# Fitting an antibody to a patch of mixed charge and exposed hydrophobics

A surface that mixes exposed leucines and tryptophans with acidic and basic side chains poses an awkward problem. A binder has to cover the greasy parts without leaving nearby charges cut off from both water and a partner. The target here, an immunity protein 35 domain-containing protein from Streptomycetaceae, presented such a surface to an antibody Fv. All structures and outcomes below came from a computational model, so real molecules may behave differently.

Target sequence: MREQDEALQAAAAFLARSQRDTEPPLAIDTELVRESNGLLIVPYNSVQYLASREAREQLLDCWPILVDLERGDVRFGTLEERHLWKNTSA

Starting antibody: VH: EVQLVQSGAEVKKPGSSVKVSCKASGGTSNNSLLSWVRQAPGQGLEWMGGIITLVDVTNYAQKFQGRVTITADESTSTAYMELSSLRSEDTAVYYCARSARGRYGILPISWGQGTLVTVSS VL: NFMLTQPHSVSESPGKTVTISCTRSSGNIYKYDVYWYQQRPGSAPTTVIYRGSERPSGVPDRFSGSIDSSSNSASLTISGLKTEDEADYYCQSQDNSILNWVFGGGTKLTVL

Structure prediction before any mutation:
């Protein structure tokens, strides 16, 4: 719990640093956060989509944030890592 | 802002295949939805299928299932539509259209200039 | 699996106002984005309205879009008609997957 809370805070800070002024407000999708293979997988999308869950509001380029739980490294996922999150939208 | 440039016109024989390219240029090359739409002479717009390019998720209209393949090469910002087992009724202008749904927002759909494919014996 | 129905043709005089309807056969139209495309003869389509009512940069404000939930329809309204507005107009929407596009049959606008 404490380690996951720290990892989520790191992911939120990373997301905030990555956001440009021209983008819609973004937030972590806390309902879909999960741990796999020493990684915390932290999906995110627009605040509007997270509130409505309407498909027309969903952004399609929001690669999940990955937090390495051992090293503390924070980054976006890559194309090769799609297997880590591709079935989490249900 | 984003310009879509398609490959040139093609003349094909029945039973063959065609592969049309669509290159995005200008602006940022982010994840987007790219659709292929065709228009037979004197007819309306007909959706063929689409792809979300970075995650390689595709969907095809039932009419074209099994004959159409849509692919993308994100490194060159180019998408492809291949239509096989061509028939004369496949004679049409083929368009790519980009729905920009990303962190940059949900933007207007951009259209390529069209590619005429003529299928004749 | 839904349809969008448009009138086949409409006509009106320069300076007047025309409205083109687009009726969705199933599912609540307001839950999905509606797009309007203009296609002049020999040209690719261009977007004149997106997300039901928004205009791309460069589209004149005499083009407007609206949604009517009671009739489950969208409308494209063109005021102050000009001869250059003579074109085919298509509406388009999608289902929950956003990877399933449906076009209306198109409406030929004649400006007399």

Numbering runs sequentially along each chain, with no antibody scheme applied. Antibody residues are marked heavy or light, and all others belong to the target. Each design was built on, and compared with, the best one so far, called the baseline.

## Heavy N31→H / light I98→F

Pairing heavy N31→H with light I98→F gave a design that ranked lower than the starting antibody. Heavy N31 had rested against D61, and light I98 against A55 and L60. With larger rings at both positions, the complex could not be placed reliably. Crowding was one possible cause, but neither mutation could be singled out.

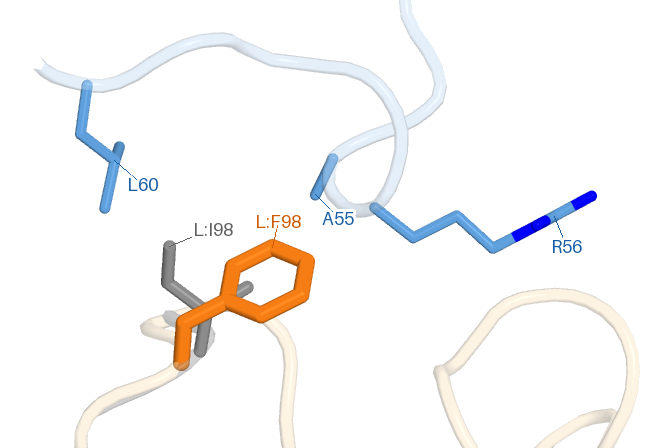
Light I98→F near A55, R56 and L60, with the old side chain gray, the new one orange and target residues blue. Throughout, dashed lines are the polar contacts of just the one model drawn; the text goes by what most predictions agree on, which may be fewer bonds.

## Heavy V55→W

Heavy V55→W was predicted to bind far more tightly and became the baseline. The valine, in CDR-H2, had made no consistent contact, whereas tryptophan reached Q58 and L60. Its broad ring probably covered surface that valine was too short to reach.

The surroundings adjusted too. Heavy L54 met L60, heavy D56 settled against R82 and heavy I106 touched L59, while the backbone of light K31 lost its hydrogen bond to R56.

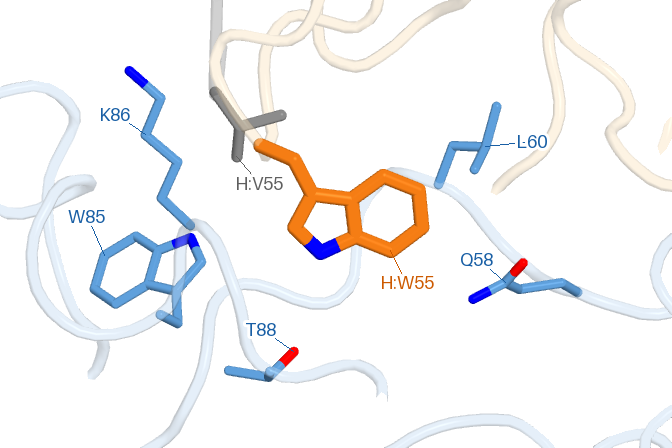
Heavy V55→W near Q58, L60 and W85, with the old antibody overlaid on the new pose.

## Heavy T53→D / L54→H

The calculation disfavored heavy T53→D / L54→H. Heavy T53 had touched W63 and hydrogen-bonded to R82 through its backbone, but aspartate only grazed R82. Heavy L54 had nestled among L60, C62 and W63 with a backbone hydrogen bond to W85, and histidine kept just W63. More polar side chains may have suited this hydrophobic patch poorly.

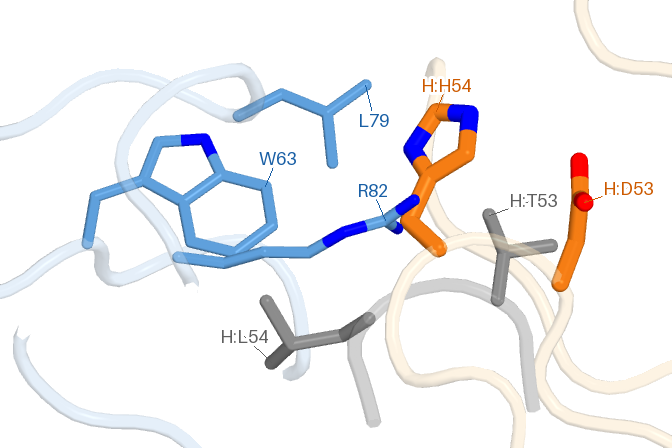
Heavy T53→D / L54→H near W63, L79 and R82, with the old antibody overlaid on the new pose.

## Heavy W55→Y

Heavy W55→Y ranked about the same, so tryptophan stayed. Tyrosine lay against W85 and S89 instead of Q58 and L60, and heavy I106 lost touch with L59. The position seemed to accept either large aromatic, even with different partners.

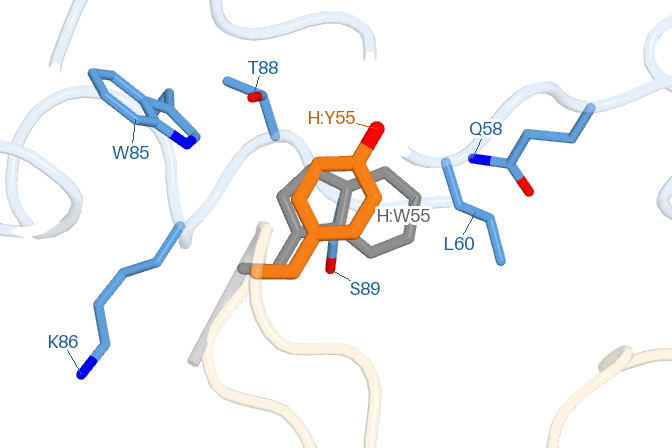
Heavy W55→Y among Q58, L60, W85 and S89.

## Heavy T53→I / light K31→W

Weaker binding was predicted for heavy T53→I / light K31→W. Isoleucine preserved the backbone hydrogen bond to R82 but left W63. Light K31 had only brushed E54 and R56, and its replacement made a backbone hydrogen bond to R56. Meanwhile, heavy L54 and heavy W55 traded L60 for W85, and heavy R101 lost its bond to the A55 backbone. These losses may have outweighed the gains.

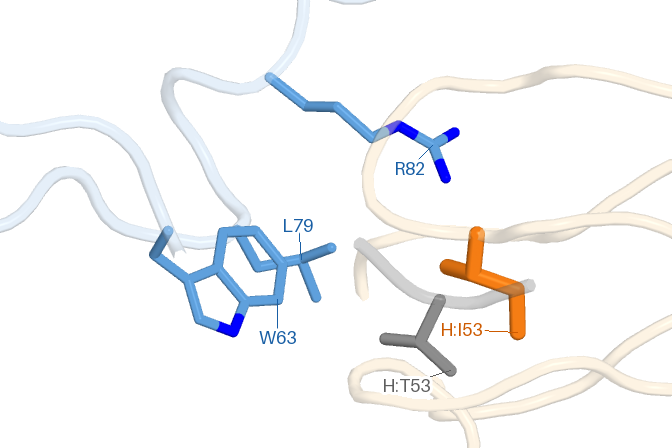
Heavy T53→I beside W63, L79 and R82.

## Heavy D56→S

On its own, heavy D56→S ranked far lower. The aspartate had leaned on R82 and formed salt bridges with R82 and K86. With serine, no dependable arrangement of the complex emerged. A short, neutral hydroxyl presumably could not stand in for a carboxylate beside these positive charges.

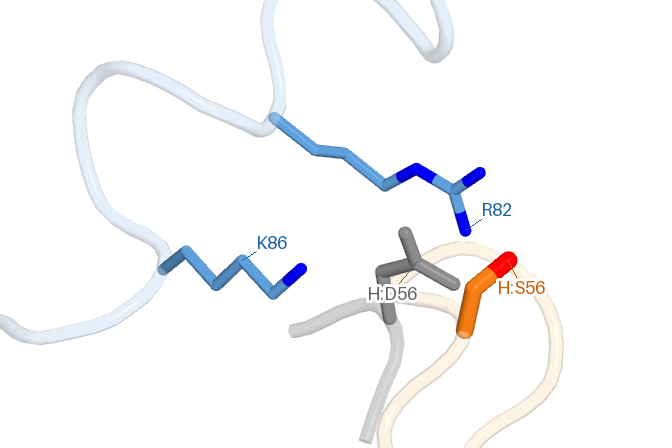
Heavy D56→S near R82 and K86, with the variant overlaid on the baseline pose.

## Heavy D56→P / G102→M

Heavy D56→P / G102→M was strongly disfavored. Proline gave up the salt bridges and found no lasting contact. In CDR-H3, methionine pressed against D61, where glycine had only skimmed L59 and D61. Heavy E74 picked up a salt bridge to R82, but heavy T53 lost its backbone bond there. Given the serine result, removing the aspartate was the likelier problem, though methionine may have contributed.

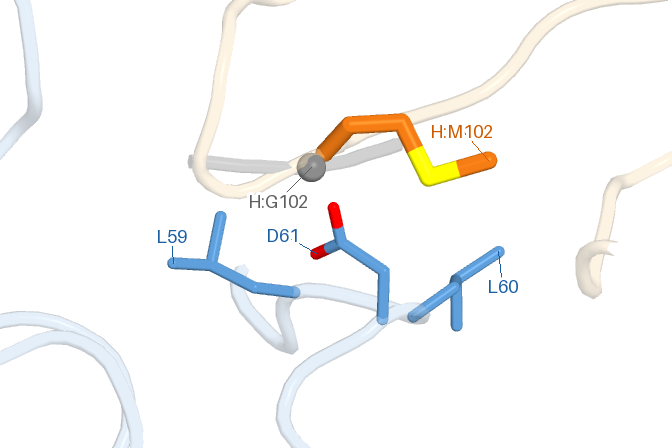
Heavy G102→M alongside L59, L60 and D61.

## Heavy T53→E / G102→R

The design carrying heavy T53→E / G102→R was predicted to bind more weakly. Glutamate kept the backbone bond to R82 but lost W63. The new arginine lay against D61, while heavy N31 and heavy R103 stopped packing there, which suggested competition for space. Although each new charge sat near an opposite one, neither formed a salt bridge.

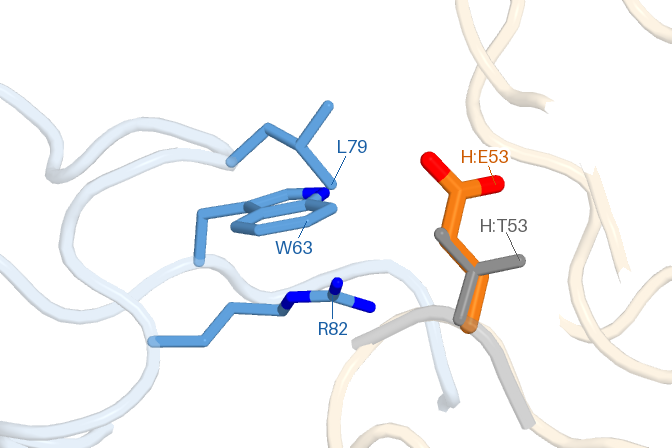
Heavy T53→E beside W63, L79 and R82.

## Heavy R103→H

Heavy R103→H ranked below the baseline. This CDR-H3 arginine had hydrogen-bonded to S18 and Y44, formed a salt bridge with E23 and lain against L26. Histidine still made hydrogen bonds to E23 and Y44 and kept the contact with D61, but lost S18, L26 and the salt bridge. Arginine's reach and charge both appeared useful here.

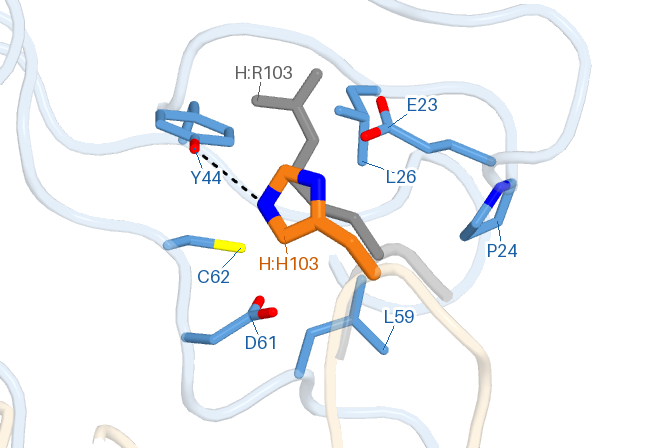
Heavy R103→H among E23, L26, Y44 and D61.

## Heavy T53→Y / V57→T

The calculation favored heavy T53→Y / V57→T, and both mutations were carried forward. Tyrosine retained the backbone bond to R82 without touching W63, and heavy position 57 had no stable target contact before or after. Elsewhere, heavy L33 gained L60 and heavy L54 gained W85, while heavy N31 left D61 and heavy D56 lost its bridge to K86. The contacts did not clearly explain the improvement.

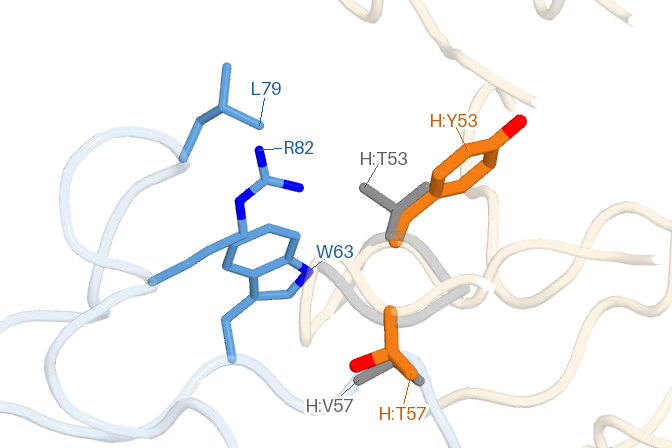
Heavy T53→Y / V57→T shown with W63, L79 and R82.

## Heavy S99→L

Heavy S99→L left the ranking essentially unchanged and was not adopted. The CDR-H3 serine had made no persistent contact, and leucine just grazed L60. Heavy N31 regained D61, but heavy L33 and heavy L54 slipped off L60, and heavy I106 off L59. The changes may simply have balanced out.

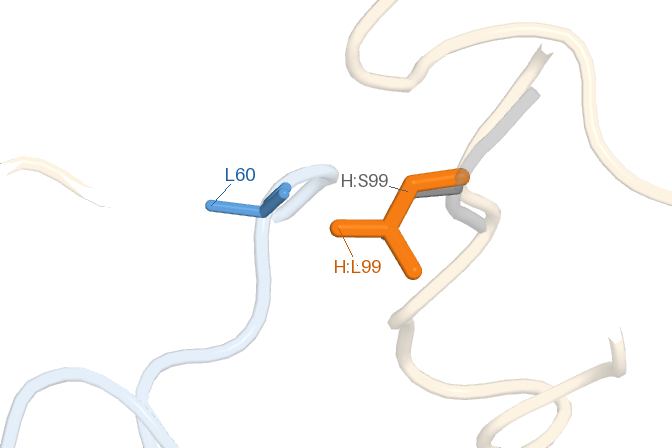
Heavy S99→L next to L60.

## Heavy W55→A / I106→M

Much weaker binding was predicted for heavy W55→A / I106→M. In this baseline, heavy W55 had spanned L60, W85, K86 and S89, while heavy I106 touched L59. The variant yielded no trustworthy pose. Losing the large ring was a plausible cause, consistent with valine's poorer showing, although the methionine's share was unknown.

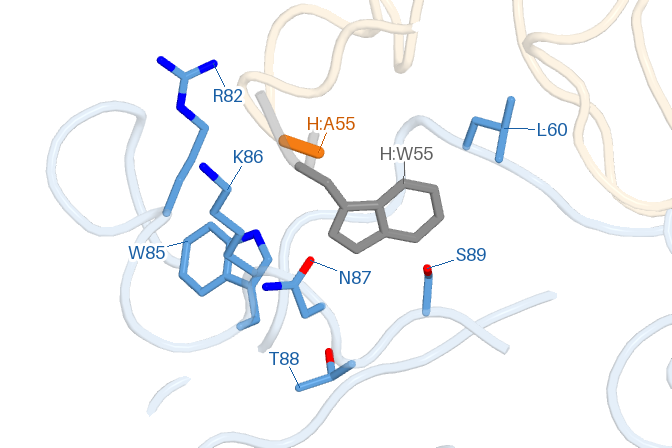
Heavy W55→A near L60, W85, K86 and S89, with the variant overlaid on the baseline pose.

## Light Y30→G / N96→D

Light Y30→G / N96→D ranked roughly level with the baseline, which was retained. Before and after, light position 30 only skirted R56, and light position 96 did the same with A55. Both seemed too peripheral for a lost ring or an added charge to matter much.

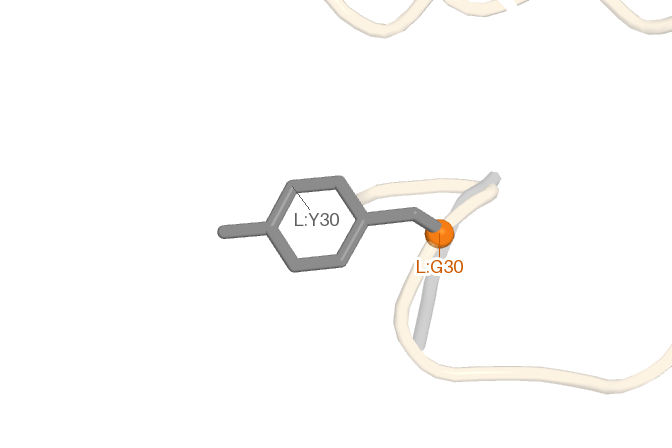
Light Y30→G, with no target residue close enough to draw.

## Heavy Y53→T / Y104→V

Together, heavy Y53→T / Y104→V ranked lower. The backbone bond from heavy position 53 to R82 survived the return to threonine. Heavy Y104 had hydrogen-bonded to D61, whereas the shorter, nonpolar valine made no regular contact. That missing bond offered one explanation, but the design also undid half of an earlier favorable pair.

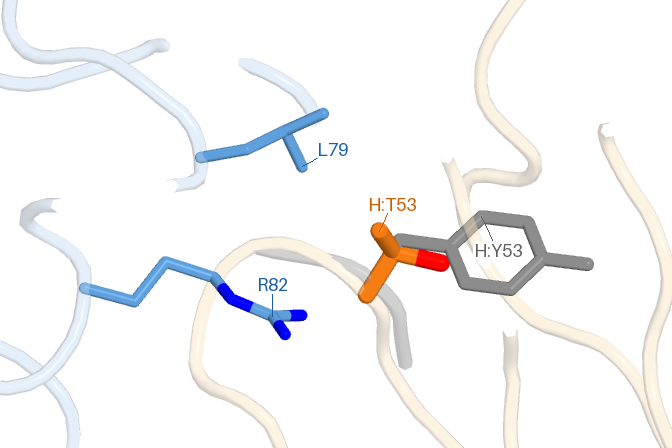
Heavy Y53→T beside L79 and R82.

## Heavy R101→Y / R103→W

Heavy R101→Y / R103→W fell far below the baseline in the ranking. Heavy R101 had hydrogen-bonded to the target backbone at R56, Q58, L60 and D61, while tyrosine merely rested on L59. Tryptophan reduced the network of heavy R103 with S18, E23, L26 and Y44 to simple contact with E23. Aromatic bulk was apparently a poor substitute for flexible, charged hydrogen-bond donors.

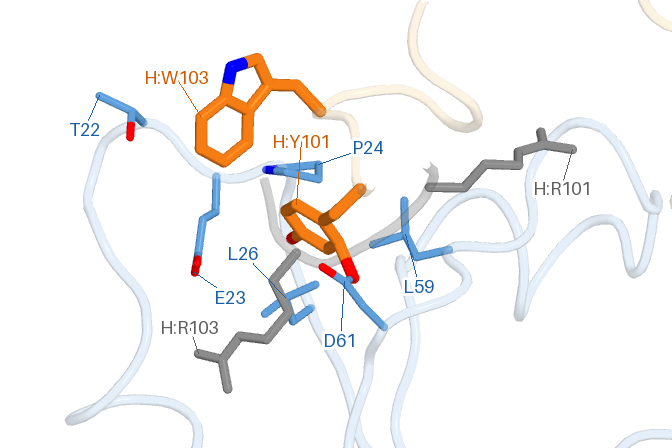
Heavy R101→Y / R103→W near E23, L26, L59 and D61, with the old antibody overlaid on the new pose.

## Heavy Y53→P / L54→I

Heavy Y53→P / L54→I was disfavored by the calculation. The backbone bonds to R82 and W85 persisted. Isoleucine kept C62 and W63 and added D61, but no longer lay against L60 or W85 as leucine had. Its different branching, or proline's constraint on the loop, may have spoiled the fit.

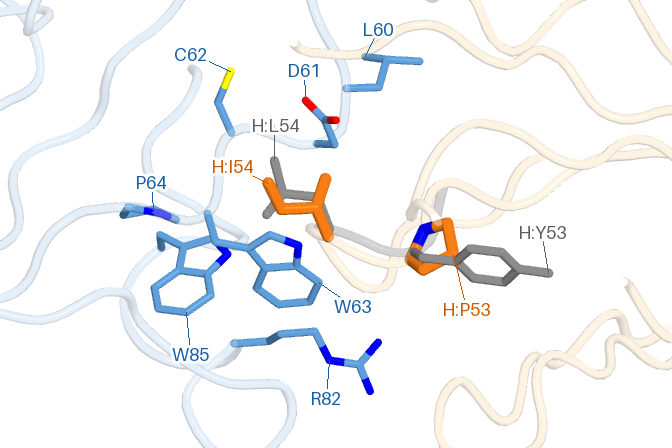
Heavy Y53→P / L54→I among L60, D61, C62, W63, R82 and W85.

## Heavy S32→Y / S99→L

Heavy S32→Y / S99→L was predicted to bind more tightly and became the baseline. In CDR-H1, serine had scarcely reached L60 and D61. Tyrosine covered both and hydrogen-bonded to D61, a natural fit for a ring tipped with a hydroxyl. Heavy L99 again only grazed L60. Since it had been neutral alone, the tyrosine probably drove the gain, perhaps with its help.

Among other shifts, heavy E74 formed a salt bridge with R82 and heavy Y104 met E23, while heavy L33 left L60.

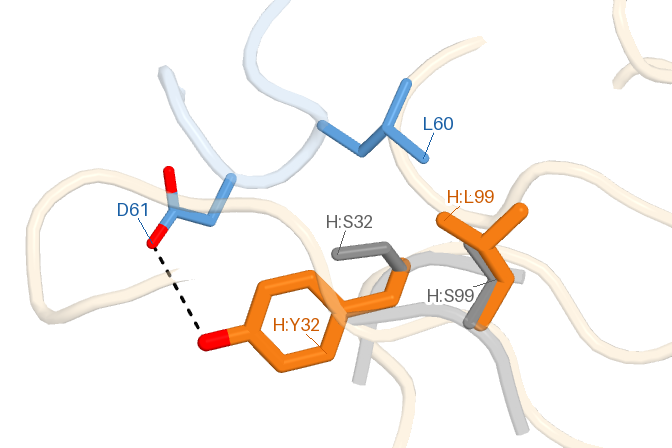
Heavy S32→Y / S99→L beside L60 and D61.

## What this target wants from a binder

The best design carried heavy S32→Y / T53→Y / V55→W / V57→T / S99→L and ranked far higher than the start, with a confidently predicted interface.

Final antibody: VH: EVQLVQSGAEVKKPGSSVKVSCKASGGTSNNYLLSWVRQAPGQGLEWMGGIIYLWDTTNYAQKFQGRVTITADESTSTAYMELSSLRSEDTAVYYCARLARGRYGILPISWGQGTLVTVSS VL: NFMLTQPHSVSESPGKTVTISCTRSSGNIYKYDVYWYQQRPGSAPTTVIYRGSERPSGVPDRFSGSIDSSSNSASLTISGLKTEDEADYYCQSQDNSILNWVFGGGTKLTVL

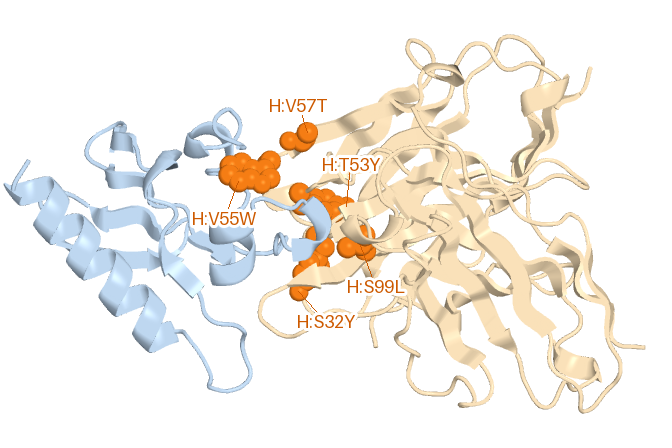
The whole final complex, with the target pale blue, the antibody pale orange and side chains that differ from the start as orange spheres.

The predictions favored an interface carried mainly by the heavy chain. In CDR-H2, they preferred a large aromatic at heavy 55 and an aspartate at heavy 56 facing R82. Leucine at heavy 54 appeared to suit C62 and W63, though it was only replaced alongside other mutations. In CDR-H1, tyrosine at heavy 32, tested with heavy L99, served both the greasy L60 and the acidic D61.

In CDR-H3, the calculation favored arginine at heavy 103, reaching S18, E23 and Y44, and probably at heavy 101, along the target backbone. The light chain added salt bridges from light K31 to E54 and light D33 to R56, while light 30 and light 96 tolerated change.

The changes to avoid, by these predictions, were removing the acid at heavy 56, swapping those CDR-H3 arginines for rings and putting a small side chain at heavy 55. Designs that enlarged heavy G102 also ranked lower, although each carried a second mutation.